# Side-chain swaps in a minibinder against serine O-acetyltransferase

This site on a Micrococcales serine O-acetyltransferase posed a mixed chemical problem. A binder had to cover strands and loops rich in small and aliphatic residues, while also satisfying exposed backbone groups and accommodating charged arginines.

Target sequence: MTSLGDAIRTDYSRIQPGRKYSVLRALDATTTNPGMLATLIYRLQCLLFDRGYRRLAGLARVANNSLTGADILPGSSIGAGLLLPHPNGVVIGHGVRIGSSCTILQGVTIGEKFADGRAPHDYPQIGNGVVIGAGAILLGNLAVGDGASIAANAVVLSDVPANSVVAGSPARIIRTLTSPDFRYEA

Starting minibinder, 69 residues: MERPLSDDEVVRAFRIITMVAANGDQFSEEELEAAYQLAKQMKAQDPELAELVGVPYEELERLLAERRS

Co-folded model of the target and the binder:
Amino acid sequence: MTSLGDAIRTDYSRIQPGRKYSVLRALDATTTNPGMLATLIYRLQCLLFDRGYRRLAGLARVANNSLTGADILPGSSIGAGLLLPHPNGVVIGHGVRIGSSCTILQGVTIGEKFADGRAPHDYPQIGNGVVIGAGAILLGNLAVGDGASIAANAVVLSDVPANSVVAGSPARIIRTLTSPDFRYEA
Amino acid sequence: MERPLSDDEVVRAFRIITMVAANGDQFSEEELEAAYQLAKQMKAQDPELAELVGVPYEELERLLAERRS
Repeated sequence: MTSLGDAIRTDYSRIQPGRKYSVLRALDATTTNPGMLATLIYRLQCLLFDRGYRRLAGLARVANNSLTGADILPGSSIGAGLLLPHPNGVVIGHGVRIGSSCTILQGVTIGEKFADGRAPHDYPQIGNGVVIGAGAILLGNLAVGDGASIAANAVVLSDVPANSVVAGSPARIIRTLTSPDFRYEA
Repeated sequence: MERPLSDDEVVRAFRIITMVAANGDQFSEEELEAAYQLAKQMKAQDPELAELVGVPYEELERLLAERRS
């Protein structure tokens, strides 16, 4: 399990590659980088939620949405090294699982397909090193493989293979890497 | 005319271009120019794909123009 400190260090490295990490530098980055602010608040929200401080986690969610435009629900799980270049309009549902080193652009929605409570695990599972283009929508019980790329404004309603590019509404596979050297091993 | 990008190279190029365009302030003019040339090569090679995936040519052009003015 990645500690809070390790996750923040890895998140910071995504916006300041090659720079020495410190807690002070990560906090300073939040004053000018809204994605780092959104990610930091989300990490603190997770800590609160995991320790049973559900009301405080909810307040952190509201603060994050008000300050950055990102709405990342408690109960979601996002690995270290999250990059949100533009957090505005990012919505991530409470059952969503996302791996490490993912990049999520503005206006991306990841959540359940039917908001009626019919399927208790009706949420996407996103692998490692995935890039999700602006305005993409990922809904329902689907898996996105490691190293996949989701094109801008794609509507993803079914599984995406590892190391593939998908695009369109509904999304379809456009290209898949043929070399195993680009595959992420989880 | 340069050799066409393989499918692997196209995927890698898309990821690089997206990262550079989204985080332009963190990249040198040289890196922005390299990303822009890669984007132009993708468009020349497969314009339907470039359009479909939303390669950010105009954003890269704008970033370069700002750096050079």

All structures and changes in binding were computational predictions, not laboratory measurements. The starting design engaged the target mainly through helix 1, with further contacts from helix 3 and a loop. Each variant carried one swap and was compared with the current lead, initially the starting design.

## Variant 1: R15E

Binder R15, in helix 1, hydrogen-bonded to target S149 and the backbone of G129, G147 and A148. With glutamate there, the design ranked worse and could not be placed confidently on the target. Glutamate probably could not replace arginine as a donor to backbone carbonyls.

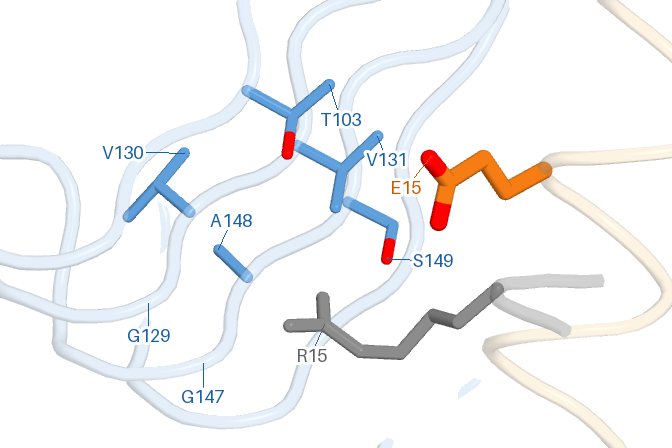
R15E near target G129, G147, A148 and S149, with the old side chain gray, the new one orange and target residues blue. Only one of the repeated predictions is pictured each time, with dashes for its possible hydrogen bonds; the text goes by what most predictions agree on, which may be fewer bonds.

## Variant 2: F14R

Binder F14, also in helix 1, rested against target S149. The swap to arginine was expected to hurt, and no reliable binding arrangement emerged. A charge may have been hard to accommodate against this uncharged strand surface.

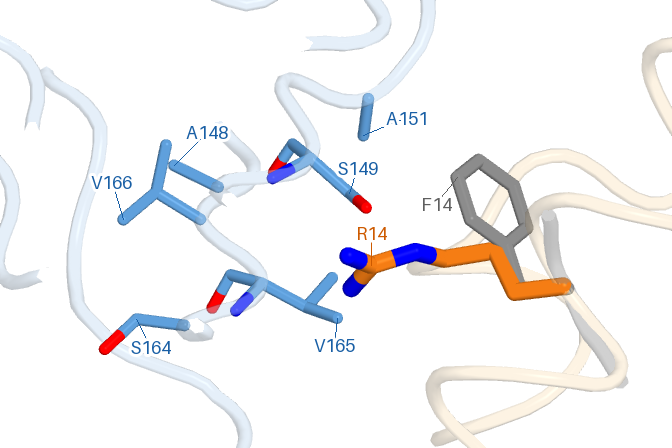
F14R, laid onto the earlier design's pose, near target S149, A151 and V165.

## Variant 3: A22N

The methyl group of binder A22, in helix 1, touched target P85. Asparagine left the ranking about the same and was not adopted. The modelled complex was too uncertain to show what the amide did.

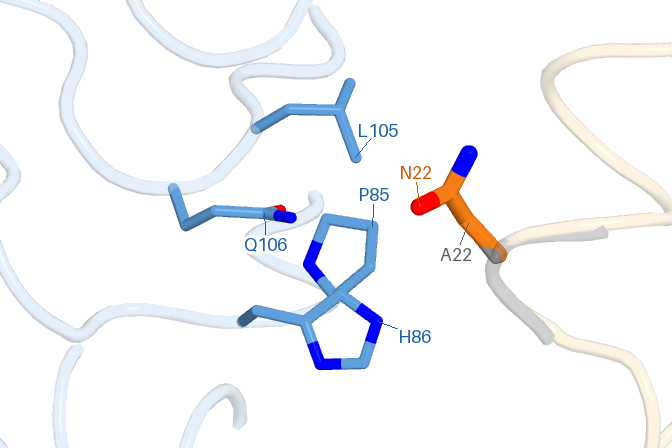
A22N beside target P85, H86 and L105.

## Variant 4: Q26N

Binder Q26, in helix 1, lay against target I15 and hydrogen-bonded to its backbone. The predicted effect of shortening it to asparagine was neutral, so the current lead stood. N26 made no persistent target contact, suggesting that the original interaction had contributed little.

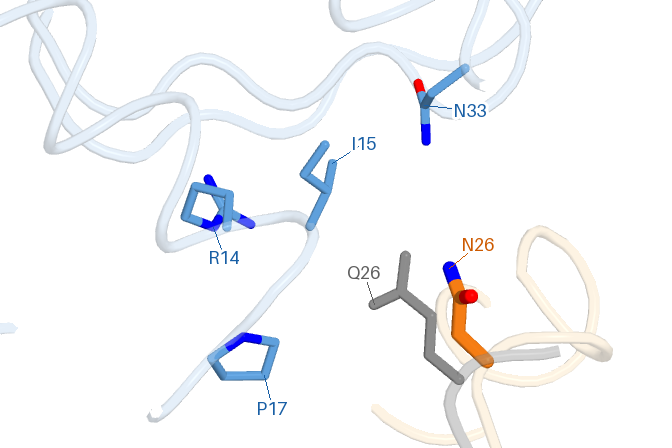
Q26N near target R14, I15 and P17.

## Variant 5: F14S

Serine replaced the binder's F14 ring, which had covered target S149. The swap was expected to reduce affinity, and the binder's placement was uncertain. This design may have relied on the ring's broad packing surface.

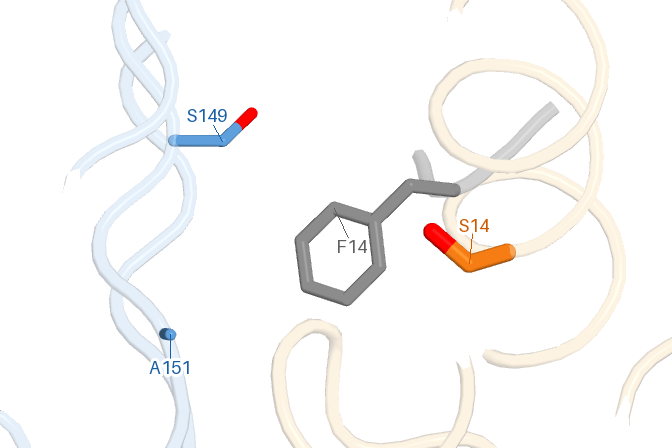
F14S beside target S149 and A151.

## Variant 6: A22W

Binder A22, next to target P85, became tryptophan. The predicted effect was negative, with no dependable model of the complex. The indole was probably too bulky for a position so close to the target loop.

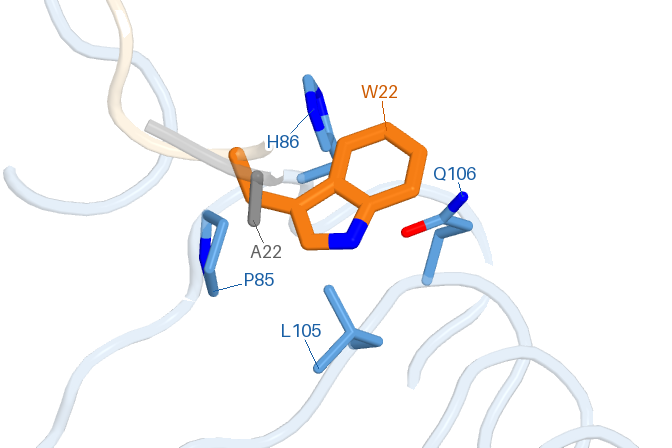
A22W with target P85, H86, L105 and Q106.

## Variant 7: L49W

Binder L49, in helix 3, made a nonpolar contact with target I174. The tryptophan variant ranked about level with the current lead and was not kept. W49 reached both target I174 and R175, but the broader contact brought no evident advantage.

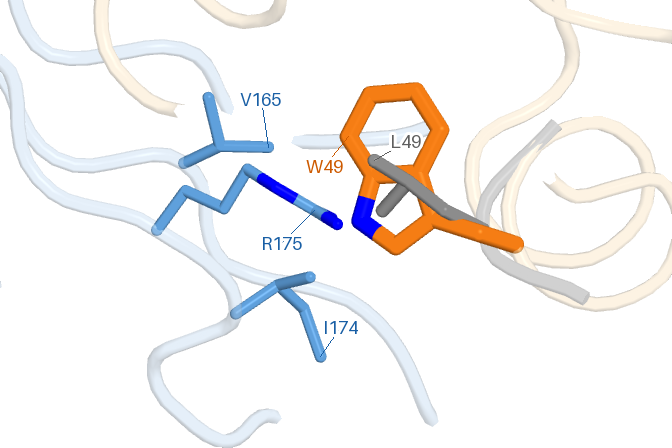
L49W near target V165, I174 and R175.

## Variant 8: D8Q

Binder D8, in helix 1, touched target L177 and hydrogen-bonded to T178 and the backbone of T178 and S179. Glutamine was expected neither to help nor to hurt, and aspartate stayed.

Q8 only grazed target L177 and D181. Binder V10 and T18 gained contacts with target R175 and V131, respectively, while binder D46, L52 and V53 lost theirs with target R175, I174 and A151. The gains and losses may have offset one another.

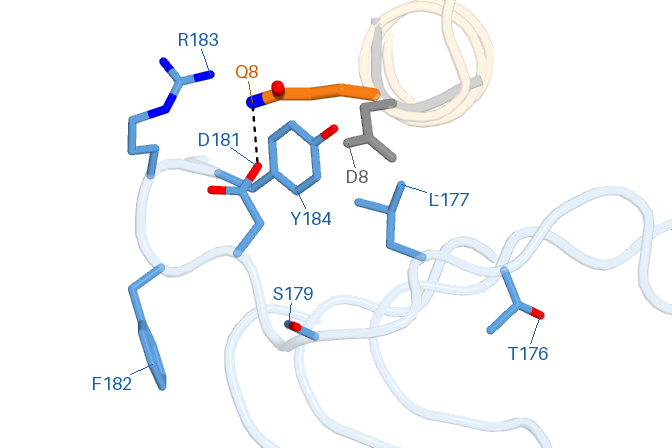
D8Q alongside target L177, S179 and D181.

## Variant 9: R15F

Phenylalanine replaced binder R15, the hydrogen-bond partner of target G129, G147, A148 and S149. This variant ranked worse and lacked a convincing bound position. Together with R15E, it suggested that the site favored arginine's hydrogen-bond donors, for which bulk was no substitute.

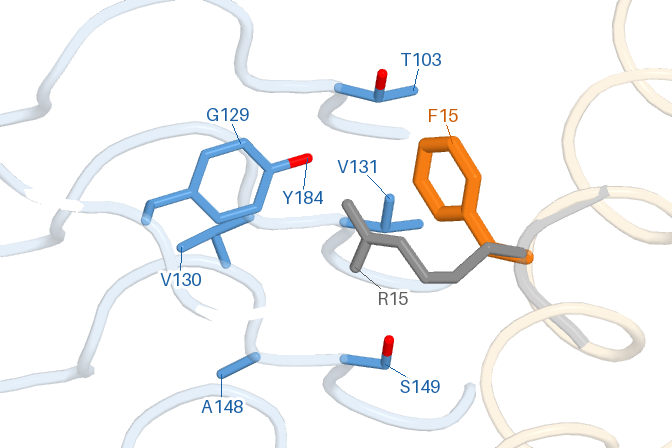
R15F, laid onto the earlier design's pose, near target G129, A148 and S149.

## Variant 10: N23M

Binder N23, in helix 1, only brushed target L83 and P85. Methionine was expected to enhance affinity, and this variant became the current lead. M23 packed against both residues, probably because a flexible nonpolar chain suited leucine and proline better than a short amide did.

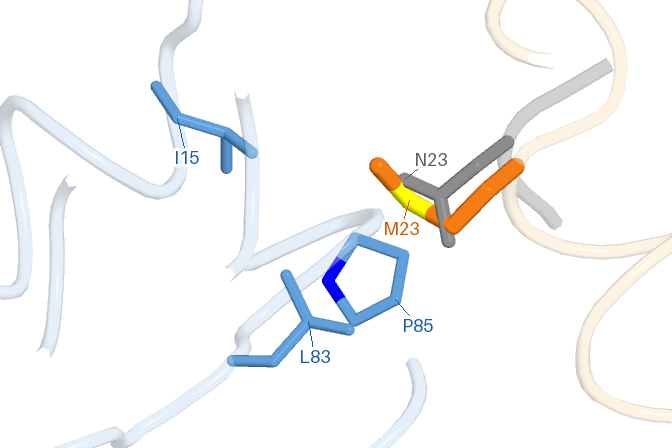
N23M beside target I15, L83 and P85.

## Variant 11: F14S

With N23M in place, binder F14 contacted target S149, A151 and V165. The predicted effect of serine was strongly negative, and the complex could not be modelled with confidence. Serine was presumably too small to preserve packing on which this design depended.

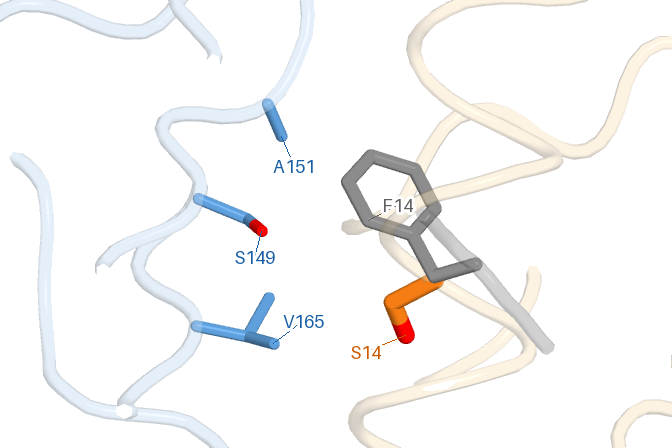
F14S with target S149, A151 and V165.

## Variant 12: A22R

Binder A22 now sat against target P85 and formed a backbone hydrogen bond with target H86. The arginine variant ranked far worse, with no reliable placement. As with tryptophan, a large side chain may have prevented close approach to the loop.

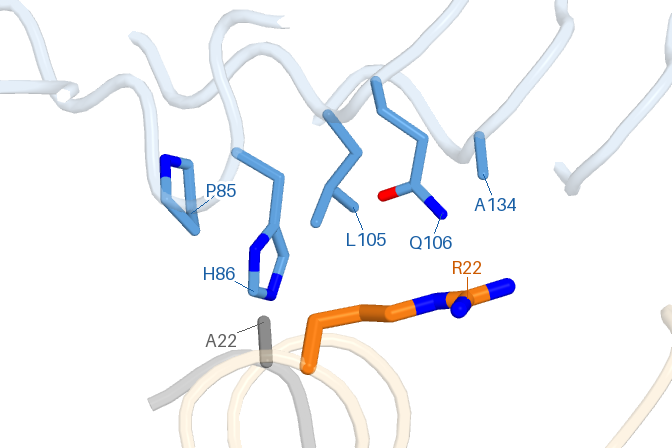
A22R near target P85, H86 and L105.

## Variant 13: V11T

Binder V11, in helix 1, nestled among target V165, R175, L177 and F182. Threonine was expected to reduce affinity sharply, and its contacts could not be established. Because the two side chains are similar in shape, the likely cause was a hydroxyl placed in largely nonpolar surroundings.

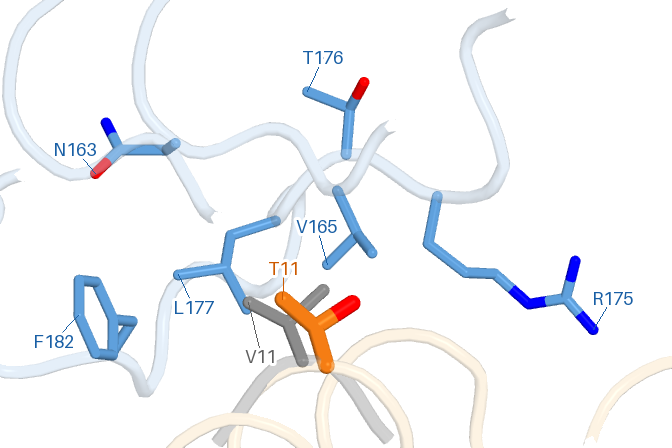
V11T among target V165, R175, L177 and F182.

## Variant 14: I16E

Binder I16, in helix 1, had no consistent contact with the target. The predicted effect of glutamate was positive, and I16E joined N23M in the current lead. E16 likewise had no regular target partner, but binder R12 gained a hydrogen bond to the backbone of target S179. Any benefit was probably indirect, perhaps through glutamate orienting R12 one helical turn away.

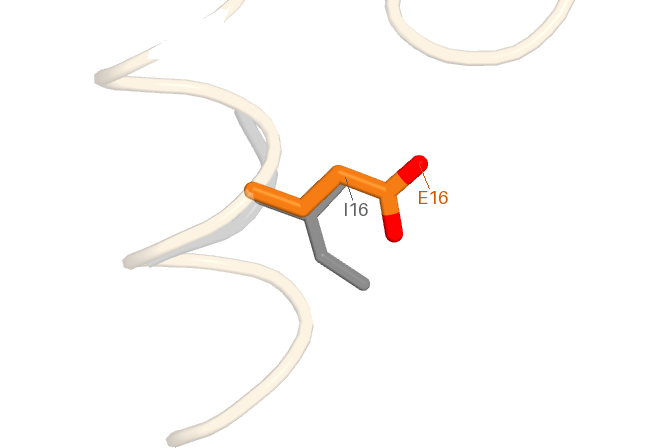
I16E, with no target residue close enough to be drawn.

## Variant 15: F14S

In the N23M+I16E design, binder F14 still lay across target S149, A151 and V165. Serine was expected to hurt severely, and the binding geometry was unresolved. Loss of the ring's packing was again the plausible explanation.

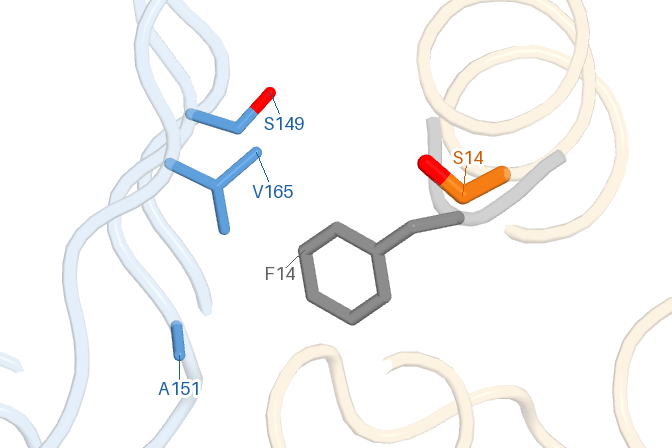
F14S near target S149, A151 and V165.

## Variant 16: S6D

Binder S6, in the loop before helix 1, made no sustained target contact. Aspartate ranked about the same and was not carried forward. D6 also stayed off the interface, which probably explained the tolerance for added charge.

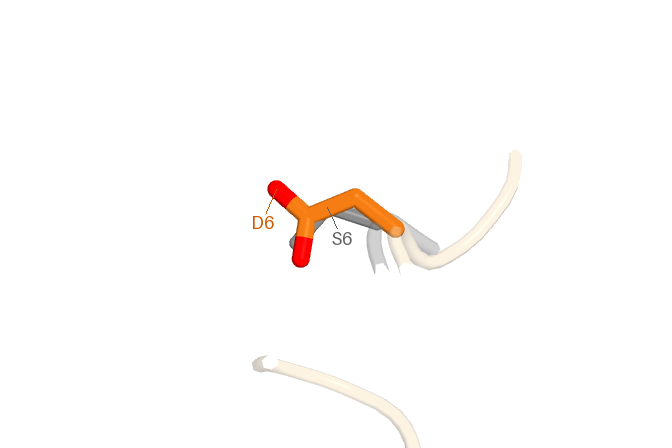
S6D, with no target residue near enough to show.

## Variant 17: K43M

Binder K43, in helix 2, had no stable partner on the target. The methionine variant ranked far better and became the current lead.

M43 did not engage the target either. Elsewhere, binder V10, V11 and R12 gained packing against target R175, T176 and F182, respectively, while binder L49 and L52 lost contact with target I174 and A167. Methionine may have altered how the binder's helices settled together, but the contacts did not explain so large a gain.

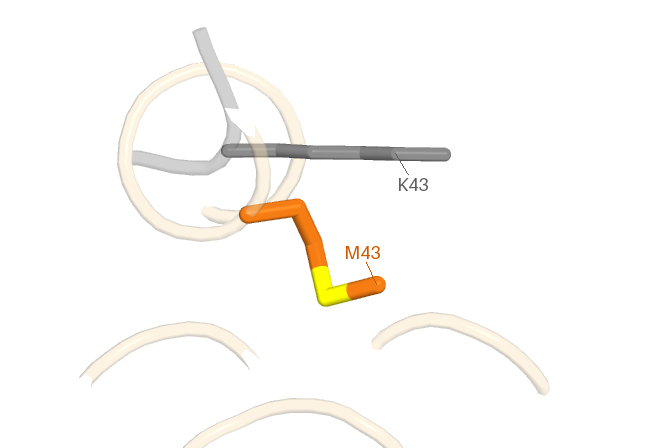
K43M, with no target residue within drawing range.

## Variant 18: F14S

In the N23M+I16E+K43M design, binder F14 spanned target S149, I150, A151 and V165. Serine was expected to leave affinity about unchanged, and phenylalanine was retained. S14 only skimmed target V165. Since the same swap had ranked far worse just before K43M was added, that methionine may have made the interface less dependent on the ring.

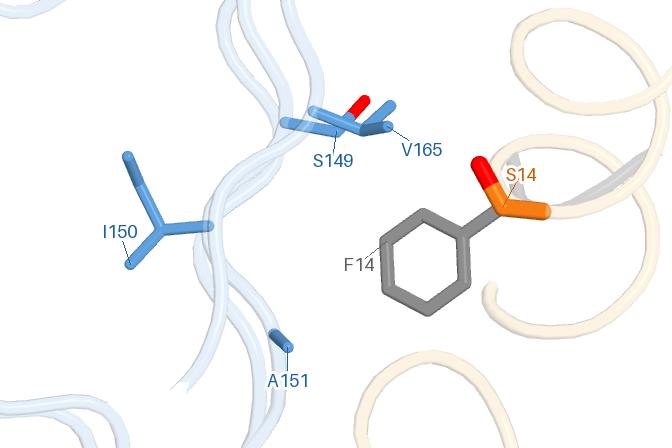
F14S beside target S149, I150, A151 and V165.

## The final design and what the predictions favored

The best design carried N23M+I16E+K43M. It ranked far better than the start, and its interface was predicted with confidence.

Final sequence: MERPLSDDEVVRAFREITMVAAMGDQFSEEELEAAYQLAKQMMAQDPELAELVGVPYEELERLLAERRS

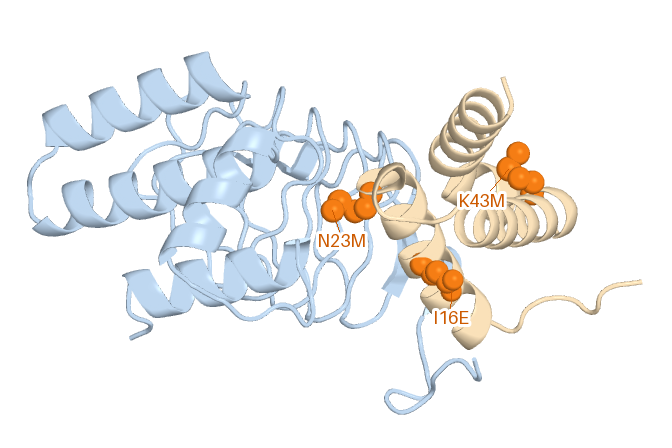
The final complex, with the target pale blue, the binder pale orange and the side chains changed by N23M+I16E+K43M as orange spheres.

The predictions favored an interface carried by binder helix 1. It called for arginine at position 15 to hydrogen-bond to the target backbone, nonpolar valine at 11, a small residue at 22, and methionine at 23 against target L83 and P85. Phenylalanine was the safest choice at binder position 14, where serine was tolerated only after K43M. Away from direct contact, the predictions favored glutamate at 16 and methionine at 43.

Acidic binder residues complemented the target's arginines in the final model, with D7, D46 and E48 pairing with target R175 and E51 with target R172, although no swap tested these pairs. The binder changes to avoid, according to the predictions, were an acidic or aromatic replacement for R15, a hydroxyl at 11, arginine at 14, and a bulky side chain at 22.